Substitutions in a nanobody designed against epoxyqueuosine reductase QueH

The starting design is a 123-residue nanobody (VHH) modelled against the epoxyqueuosine reductase QueH from Bacillota, with all three complementarity-determining regions (CDRs) and part of its framework resting on the target. All structures and binding outcomes described here are computed predictions, not measurements.

Target sequence: MNKTNYQLLLDEIIDGIVKNNLCPSLLMHSCCAPCSSYCLSYLVKYFSITVLYYNPNISPEEEYYKRVAEQQRLIRELPVENKISFVEGKYEPLKFFKMAEGLEDMPEGGERCFKCYEMRQREAAEYASLHGFDYFTTTLSISPHKNAQVLNETGLRLGEEYGVRYLVSDFKKKGGYQKSIQYSREYCLYRQNYCGCIFSKRNQVFVLKRNGDYNG

Starting binder sequence: EVQLLESGGGEVQPGGSLRLSCAASGFTDSTDRMSWYRQAPGKQREWVSVIVGSTVTAYAESVKGRFTISRDNAKNTLYLQMSSLRAEDTAVYYCAKSSLGRIGGITRTYRYWGQGTLVTVKP

In silico complex, binder last:
């Protein structure tokens, strides 16, 4: 558990947005529909959100399209006043496999996964910069198994690299993970049993039994 | 209107230390993003470090472990503690500060910049 309270800082940023009657544009990288369900319901009140679905780690291709369809369905069904836009990123599994060379046998949460997260955050930063977004972020921090400090430091560095602001986050705070489970039940979302990576799937003996759910 | 003034630059030997300060005047918000950038002669301006709020920081790889960014919100002052200085750290160092909202429809994150302070690390 890191010492930095990213949720407290996010609360202060949102307070400033509200006080100034702003509605900044936010590019939200989504790892999966269940993870994004809370994140979208929470942030749509304050931001004009576009969801970017870029997850080259997901295999096989049939699983990828199943998860893309679930993300789109969630966006259509959420009862929110502000419209949420959707962008499907390129499906680039070969880029992921090349990155993973030499890391195939590492357990989930190790170096392969950190490089995978950075690959996805980089695509979000680049897209957000090219399209003039005020902020970008990722839903990955909702997972109790992911290091919020690493995700936020990577996001901040990429934001400086691409000239776009990273919205710091720790979406597991305020009961976010629990709420994502509640949304999954309410909308009958497909609950994944692996993050989408074939190496994590074949290495599942190293994955501790939890809620049986993974984000992508 | 926010104005930023850097100080603390100077000449130092390799391996030495310096502390840069950036005094902010005008309205500031403790959640504002503040950064240090630097520009060596003939090179593009490059990012050094960022602080958001008082505790959320990130660093360029070239300075990580050697430089520490901090801020004192009561004094409206940003700091960069530089240690283990190298010849390649020679540059004009700039303080930058964001504001909320869009900056002219461009994705630039910083509205306010100081005029810079020179750091020279003698070979």
């Amino acid at each position: 558990m890191n010492k930095t309270n990213y949720q407290l800082l996010l609360d202060e940023i949102i307070d400033g947005i509200v006080k100034n009657n702003l509605c900044p544009s936010l590019l939200m990288h989504s790892c999966c529909a269940p993870c994004s369900s809370y994140c979208l319901s929470y942030l749509v009140k304050y931001f004009s959100i576009t969801v970017l679905y870029y997850n080259p780690n997901i295999s096989p291709e049939e699983e990828y399209y199943k998860r893309v369809a679930e993300q789109q369905r969630l966006i259509r069904e959420l009862p929110v006043e502000n419209k949420i836009s959707f962008v499907e990123g390129k499906y680039e599994p070969l880029k992921f496999f090349k990155m993973a060379e030499g890391l195939e046998d590492m357990p989930e949460g190790g170096e392969r996964c950190f490089k995978c997260y950075e690959m996805r955050q980089r695509e979000a930063a680049e897209y957000a910069s090219l399209h003039g977004f005020d902020y970008f972020t990722t839903t990955l921090s909702i997972s109790p198994h992911k290091n919020a400090q690493v995700l936020n430091e990577t996001g901040l560095r990429l934001g400086e690299e691409y000239g776009v602001r990273y919205l710091v986050s720790d979406f597991k705070k305020k009961g976010g993970y629990q709420k994502s489970i509640q949304y999954s039940r309410e909308y009958c979302l497909y609950r994944q049993n692996y993050c989408g990576c074939i190496f994590s799937k074949r290495n599942q003996v190293f994955v501790l039994k939890r809620n049986g759910d993974y984000n992508g | 209107e926010v104005q930023l003034l850097e100080s603390g630059g100077g000449e130092v030997q390799p391996g030495g230390s310096l502390r840069l300060s950036c005094a902010a005047s005008g309205f500031t918000d403790s959640t504002d993003r503040m950064s240090w950038y630097r520009q060596a002669p003939g090179k593009q301006r490059e990012w050094v470090s960022v602080i958001v709020g008082s505790t959320v920081t990130a660093y360029a790889e070239s300075v990580k472990g050697r430089f520490t960014i901090s801020r004192d919100n009561a004094k409206n002052t940003l700091y960069l503690q530089m240690s283990s200085l190298r010849a390649e750290d020679t540059a004009v160092y700039y303080c930058a500060k964001s504001s909320l909202g869009r900056i002219g429809g461009i994705t630039r994150t910083y509205r306010y910049w100081g005029q810079g302070t020179l750091v020279t690390v003698k070979p």

Residues are numbered sequentially along each chain, not by an antibody scheme. Target E160, on a helix, is surrounded by binder R33, Y37, W47, V50 and Y110, and binder A58 lies against nearby target L156. Binder T31, V52 and V56 cover target L9 on another helix, while CDR3 reaches target loop residues L22, D134 and R165. Each round modifies the running best, initially this design, and is compared with it.

Round 1 combines V56F and A58Q in CDR2 with T107L in CDR3. V56 rests on target Y6 and L9, A58 on target L156, and T107 grazes the target around G132 and G163. The variant is predicted to bind far worse. It has no reliable pose, which suggests crowding where CDR2 meets the helices, although no substitution is isolated.

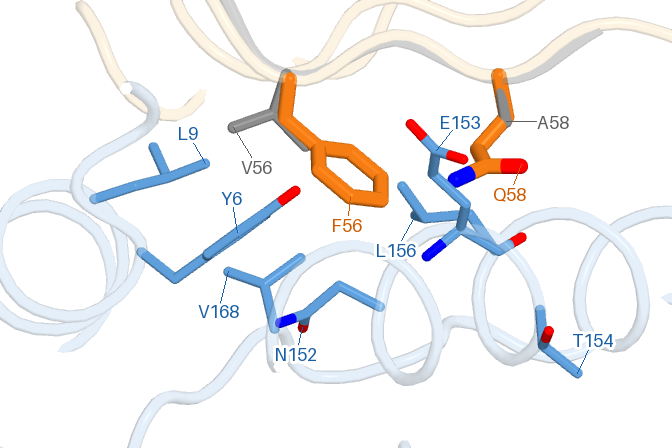
V56F and A58Q overlaid on the earlier pose near target Y6, L9 and L156, with old side chains gray, new ones orange and target residues blue. These views use one predicted model apiece and draw its polar contacts as dashes; the text follows the consensus of the predictions, so the two can differ.

Round 2 pairs V52Y in CDR2 with R108Q in CDR3. V52 lies against target L9, and R108 has no persistent contact. With these substitutions, binding is expected to weaken. Y52 reaches both target L9 and L156, and Q108 brushes target R165, but binder T31 loses target L9. The larger ring may disturb the fit of its neighbours.

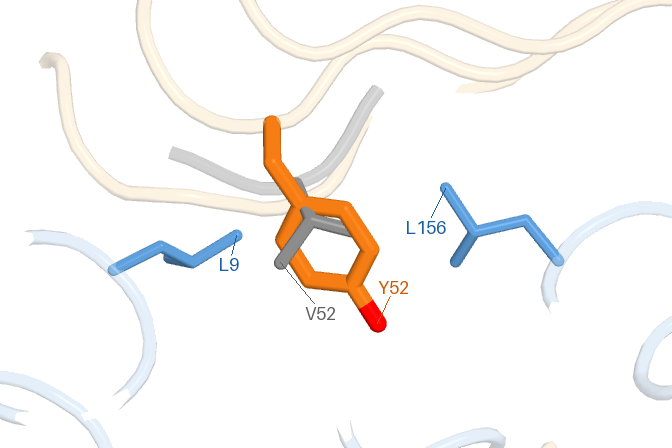
V52Y with target L9 and L156.

Round 3 introduces L100W in CDR3, where the leucine contacts target G16 and L22. Predicted affinity is roughly maintained. W100 lies against target R165, binder S35 gains a hydrogen bond to target E160, and binder A58 gains target E153. However, binder R33 and Y110 lose their polar bonds to target E160, and binder S99 its backbone bond to target R165. Gains and losses appear to cancel.

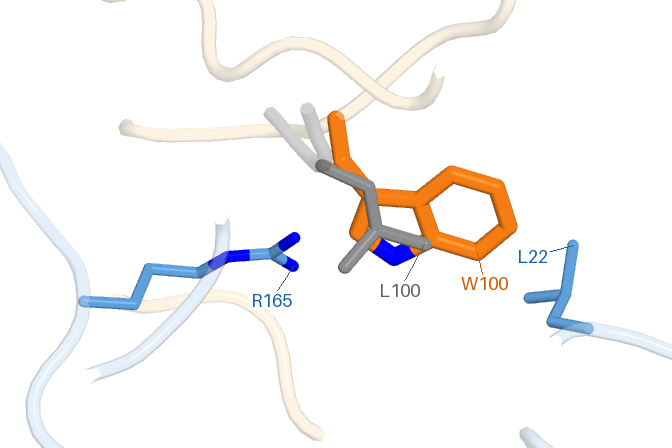
L100W with target L22 and R165, the earlier binder overlaid on the new pose.

Round 4 makes V52S, replacing a CDR2 valine that covers target L9. Put simply, the binder is predicted to stick far less tightly. No dependable pose emerges. Serine is small and polar, so it probably cannot supply the nonpolar surface that the target leucine needs.

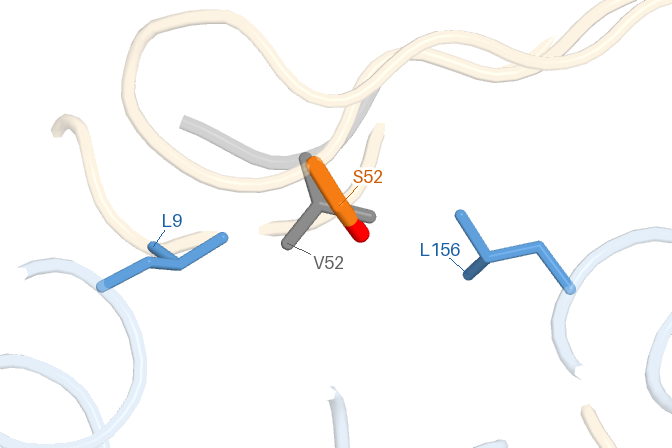
V52S overlaid on the earlier pose, with target L9 and L156.

Round 5 combines T31L, T57I and R102K, one in each CDR. T31 contacts target L9 and E12, T57 skims target E153 and L156, and R102 forms a salt bridge to target D134 and a hydrogen bond to the target G132 backbone. In the model, these substitutions leave the binder worse at binding. L31 keeps only target E12, I57 grazes target E153, and K102 touches target D134 with neither polar bond. Any of these losses could contribute.

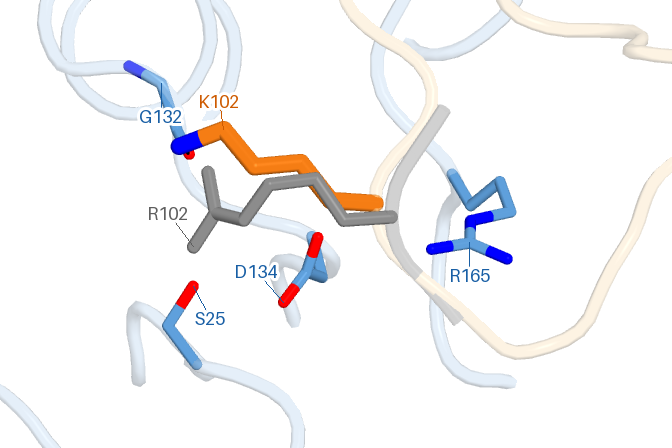
R102K with target G132, D134 and R165.

Round 6 makes Y59A in CDR2 with T107A and R108Y in CDR3. Y59 grazes target R157, T107 lightly meets the target around G132 and G163, and R108 has no regular partner. This variant is expected to bind far worse. A107 brushes target F133, and the other new residues make no lasting contact. Such marginal contacts do not explain so large a drop.

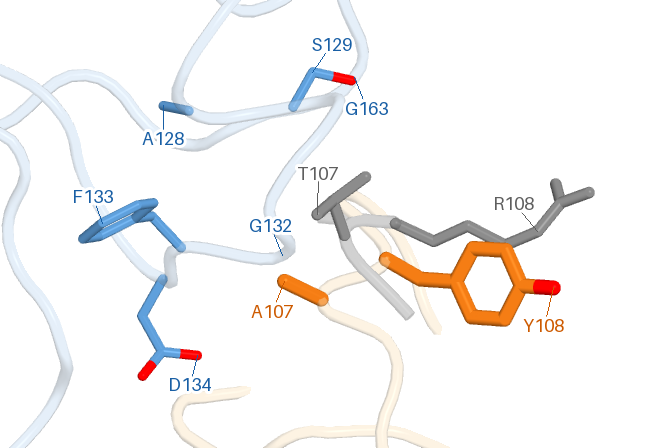
T107A and R108Y near target G132, F133 and G163.

Round 7 introduces V50R in CDR2, where the valine sits against target E160. With arginine here, binding is expected to weaken greatly. The variant cannot be placed with confidence. Although arginine complements glutamate in charge, it is probably too long for a site already enclosed by other binder side chains.

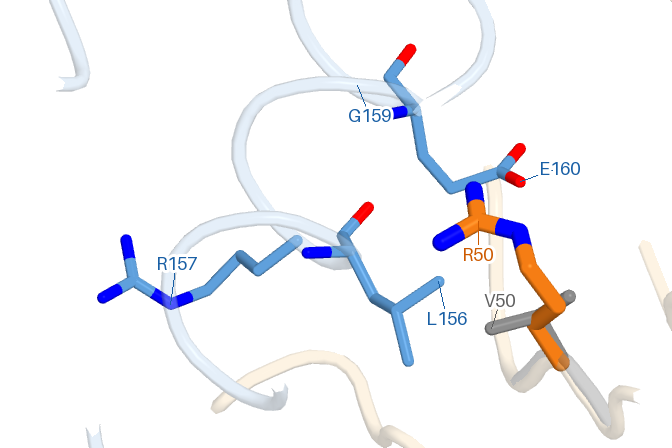
V50R overlaid on the earlier pose, with target L156, R157 and E160.

Round 8 pairs G53A in CDR2 with R108G in CDR3. G53 just reaches target L9, and R108 has no stable contact. Computed affinity falls sharply. A53 now presses on target L9, while G108 remains unengaged. The contacts offer no clear cause, though adding or removing glycine can alter loop conformation.

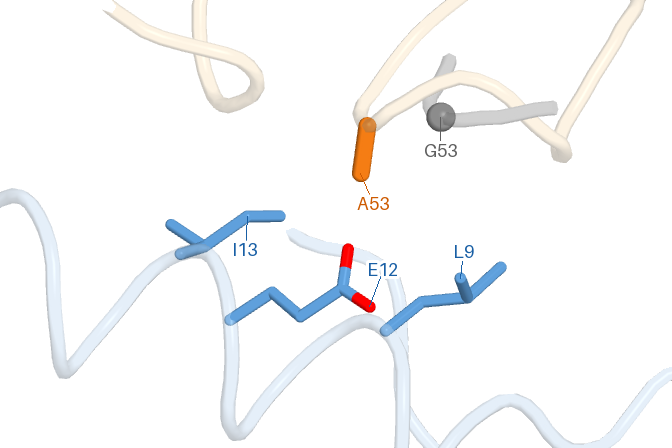
G53A with target L9, E12 and I13.

Round 9 combines R33F in CDR1 with R102L and G104R in CDR3. R33 forms a salt bridge to target E160, lies against target R165 and hydrogen-bonds to the target Y166 backbone. R102 bonds to target G132 and D134, and G104 has no steady partner. The binder is predicted to stick more tightly, and this variant becomes the running best. F33 retains target R165, L102 grazes target D134 and R165, and R104 meets target L22. New packing may outweigh the lost salt bridges, but the credit cannot be divided among the substitutions.

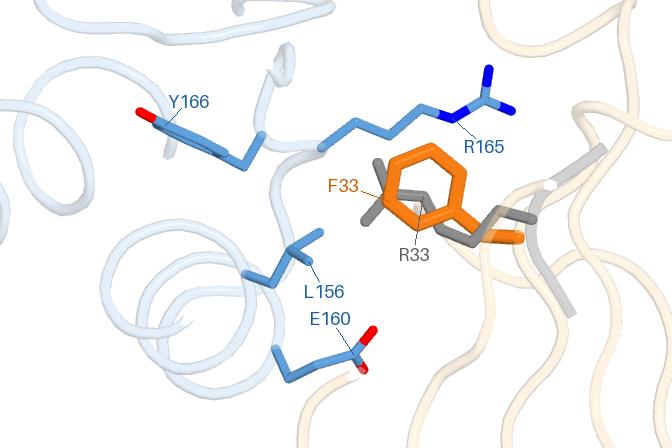
R33F with target E160, R165 and Y166.

Round 10 pairs V56W in CDR2 with I103Y in CDR3. V56 now contacts target T4, Y6 and L9, while I103 skims target P24, D134, Y135 and R165. In the model, the pair leaves the binder far worse at binding, with no reliable pose. As in round 1, an aromatic ring at position 56 may be too bulky, though neither round tests it alone.

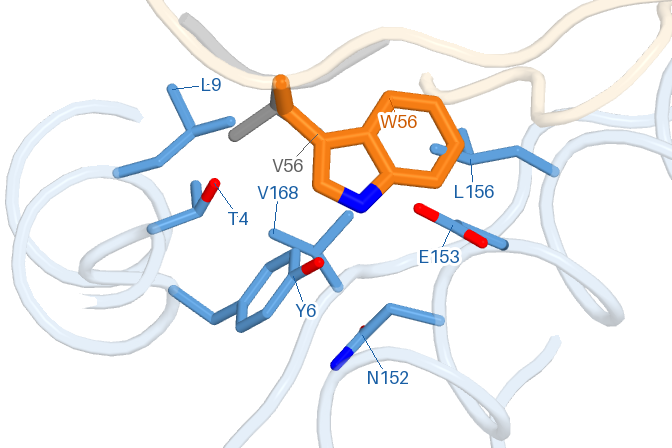
V56W overlaid on the earlier pose, with target T4, Y6 and L9.

Round 11 makes F33S in CDR1 and R104L in CDR3, replacing residues that rest on target R165 and L22, respectively. The variant is predicted to bind far worse, and its placement is uncertain. Serine may leave a gap beside target R165 that arginine or phenylalanine fills, but R104L could also be responsible.

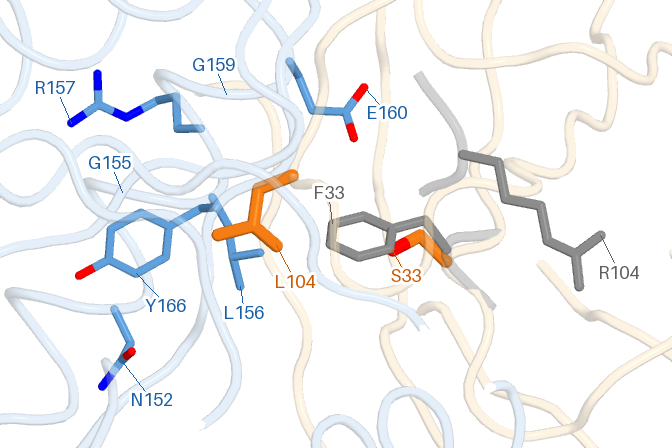
F33S and R104L overlaid on the earlier pose, with target L156, E160 and Y166.

Round 12 introduces T109N in CDR3, where the threonine contacts target R165. Binding is expected to stay about the same, and the substitution is not carried forward. N109 instead meets target G163 and V164, apparently an even exchange between neighbouring contacts.

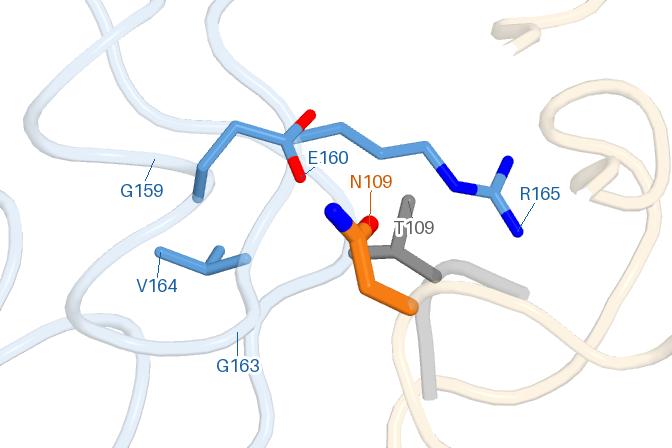
T109N with target G163, V164 and R165.

Round 13 makes T55D in CDR2, where the threonine only grazes target T4. Predicted affinity increases, and the variant becomes the running best. D55 touches target T4 just as lightly, so the contacts do not explain the gain. A longer-range effect of the negative charge is possible.

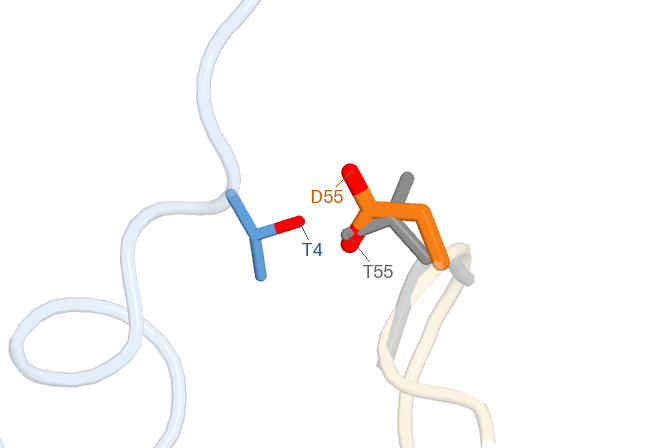
T55D with target T4.

Round 14 pairs F33H in CDR1 with T107L in CDR3. F33 lies against target R165, and T107 against target G132. The binder is predicted to stick less tightly. H33 keeps target R165 and adds a hydrogen bond to target E160, L107 shifts to target D134, and binder T109 loses target R165. The added bond may not compensate for a more polar ring or the altered CDR3 contacts.

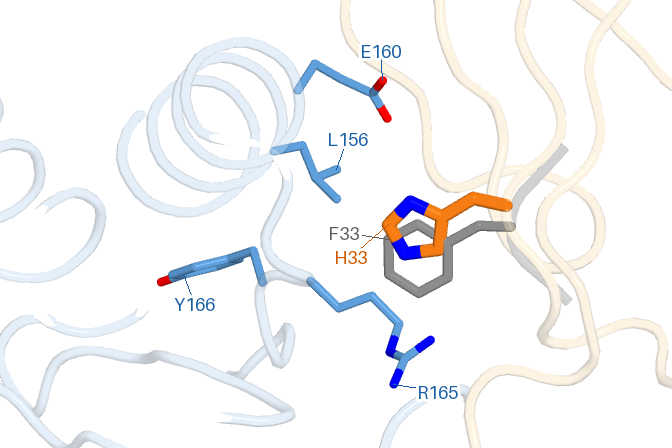
F33H with target E160, R165 and Y166.

Round 15 combines S35N, V50R and Y110N, one in each CDR. All sit at target E160, which S35 grazes, V50 presses against and Y110 hydrogen-bonds. In the model, the substitutions leave the binder far worse at binding, without a dependable pose. V50R alone has a similar effect in round 7 and may suffice here, so little can be inferred about the others.

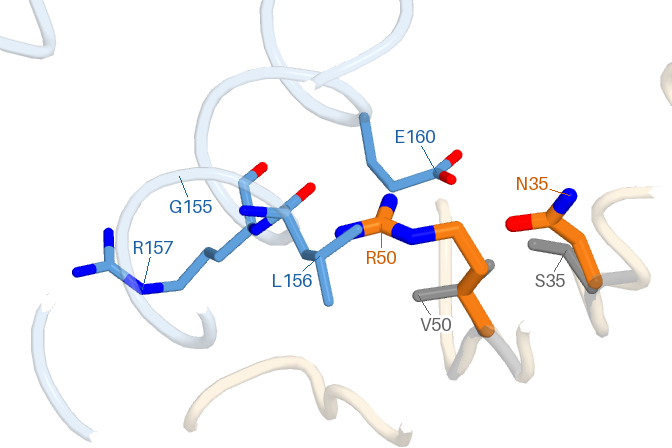
V50R and S35N overlaid on the earlier pose, with target L156, R157 and E160.

Round 16 pairs D29S in CDR1 with G101R in CDR3. Neither original residue has a persistent target contact. The variant is predicted to bind better and becomes the running best. S29 remains unengaged and R101 only brushes target L22, but contacts shift elsewhere. Binder F33 gains target Y135, binder Y37 bonds to the target E160 backbone, and binder L100 gains target L22. Binder T31, L102 and T109 lose their packing against target L9, P24 and R165, respectively. The benefit therefore seems indirect and cannot be assigned to either substitution.

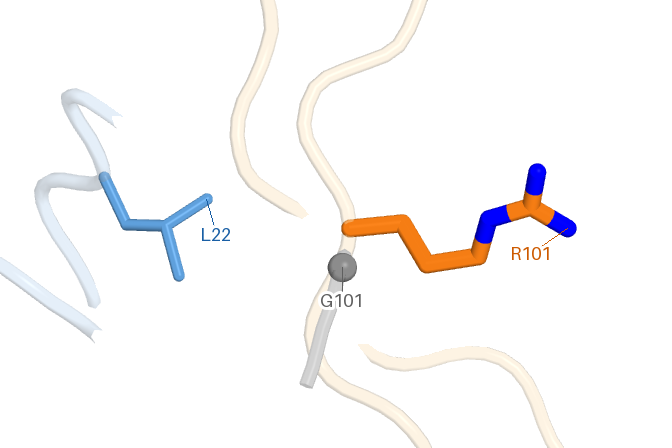
G101R with target L22.

Round 17 makes S98Q, S99Q and L100Y in CDR3. S98 lies against target R165 and bonds to it through the binder backbone, S99 grazes the same residue, and L100 covers target L22, P24 and D134. With these substitutions, binding is expected to weaken. Q98 loses the hydrogen bond and Q99 disengages, while Y100 and binder T109 gain target R165. Binder L102 loses target N21, and binder T107 loses target L22 and its bond to the target C23 backbone. The larger side chains may together displace the loop.

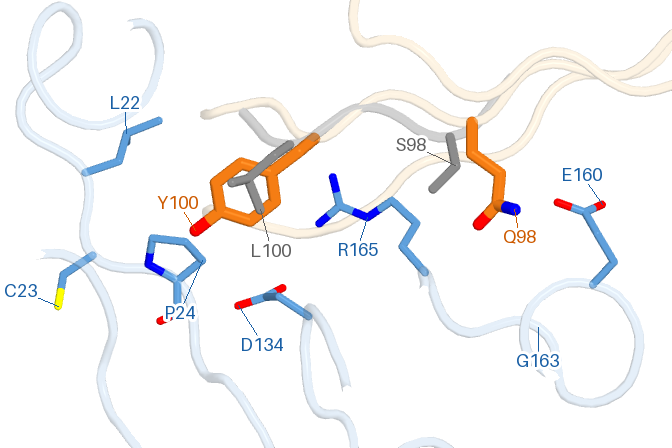
L100Y and S98Q with target L22, P24, D134 and R165.

The best design in the series is the round 16 variant, which carries D29S, R33F, T55D, G101R, R102L and G104R. It is predicted to bind far better than the starting design, and its interface is modelled with confidence.

Final binder sequence: EVQLLESGGGEVQPGGSLRLSCAASGFTSSTDFMSWYRQAPGKQREWVSVIVGSDVTAYAESVKGRFTISRDNAKNTLYLQMSSLRAEDTAVYYCAKSSLRLIRGITRTYRYWGQGTLVTVKP

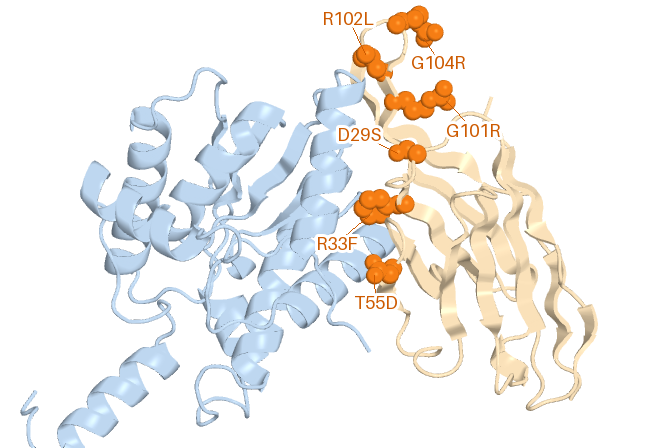
The final complex, with the target pale blue, the binder pale orange and side chains that differ from the start shown as orange spheres.

The predictions favor a binder that encloses target E160, with hydrogen bonds from binder S35 and Y37, a salt bridge from binder R111, and nonpolar packing from binder W47 and a compact V50. On the helical surface formed by target Y6, L9 and L156, they favor small hydrophobic side chains, as in binder V52, V56 and A58, with binder T31 against target E12 and I13. Phenylalanine at binder position 33, against target Y135 and R165, appears in the highest-ranked variants, although it is never tested alone. In CDR3, binder L100 and L102 supply aliphatic packing along the target loop from N21 to P24, while the small polar binder residues S98, T107 and T109 hydrogen-bond to target R165, C23 and D134, respectively. Aspartate is preferred to threonine at binder position 55, for reasons that remain unclear.

The clearest things to avoid, according to the predictions, are arginine at binder position 50 and serine at 52. Combined substitutions also argue, less directly, against added bulk at binder positions 52, 53, 56, 58, 98 and 99, and against serine or histidine at 33. Overall, the predictions favor side chains that fit the available space over those that merely offer a complementary charge or an extra contact.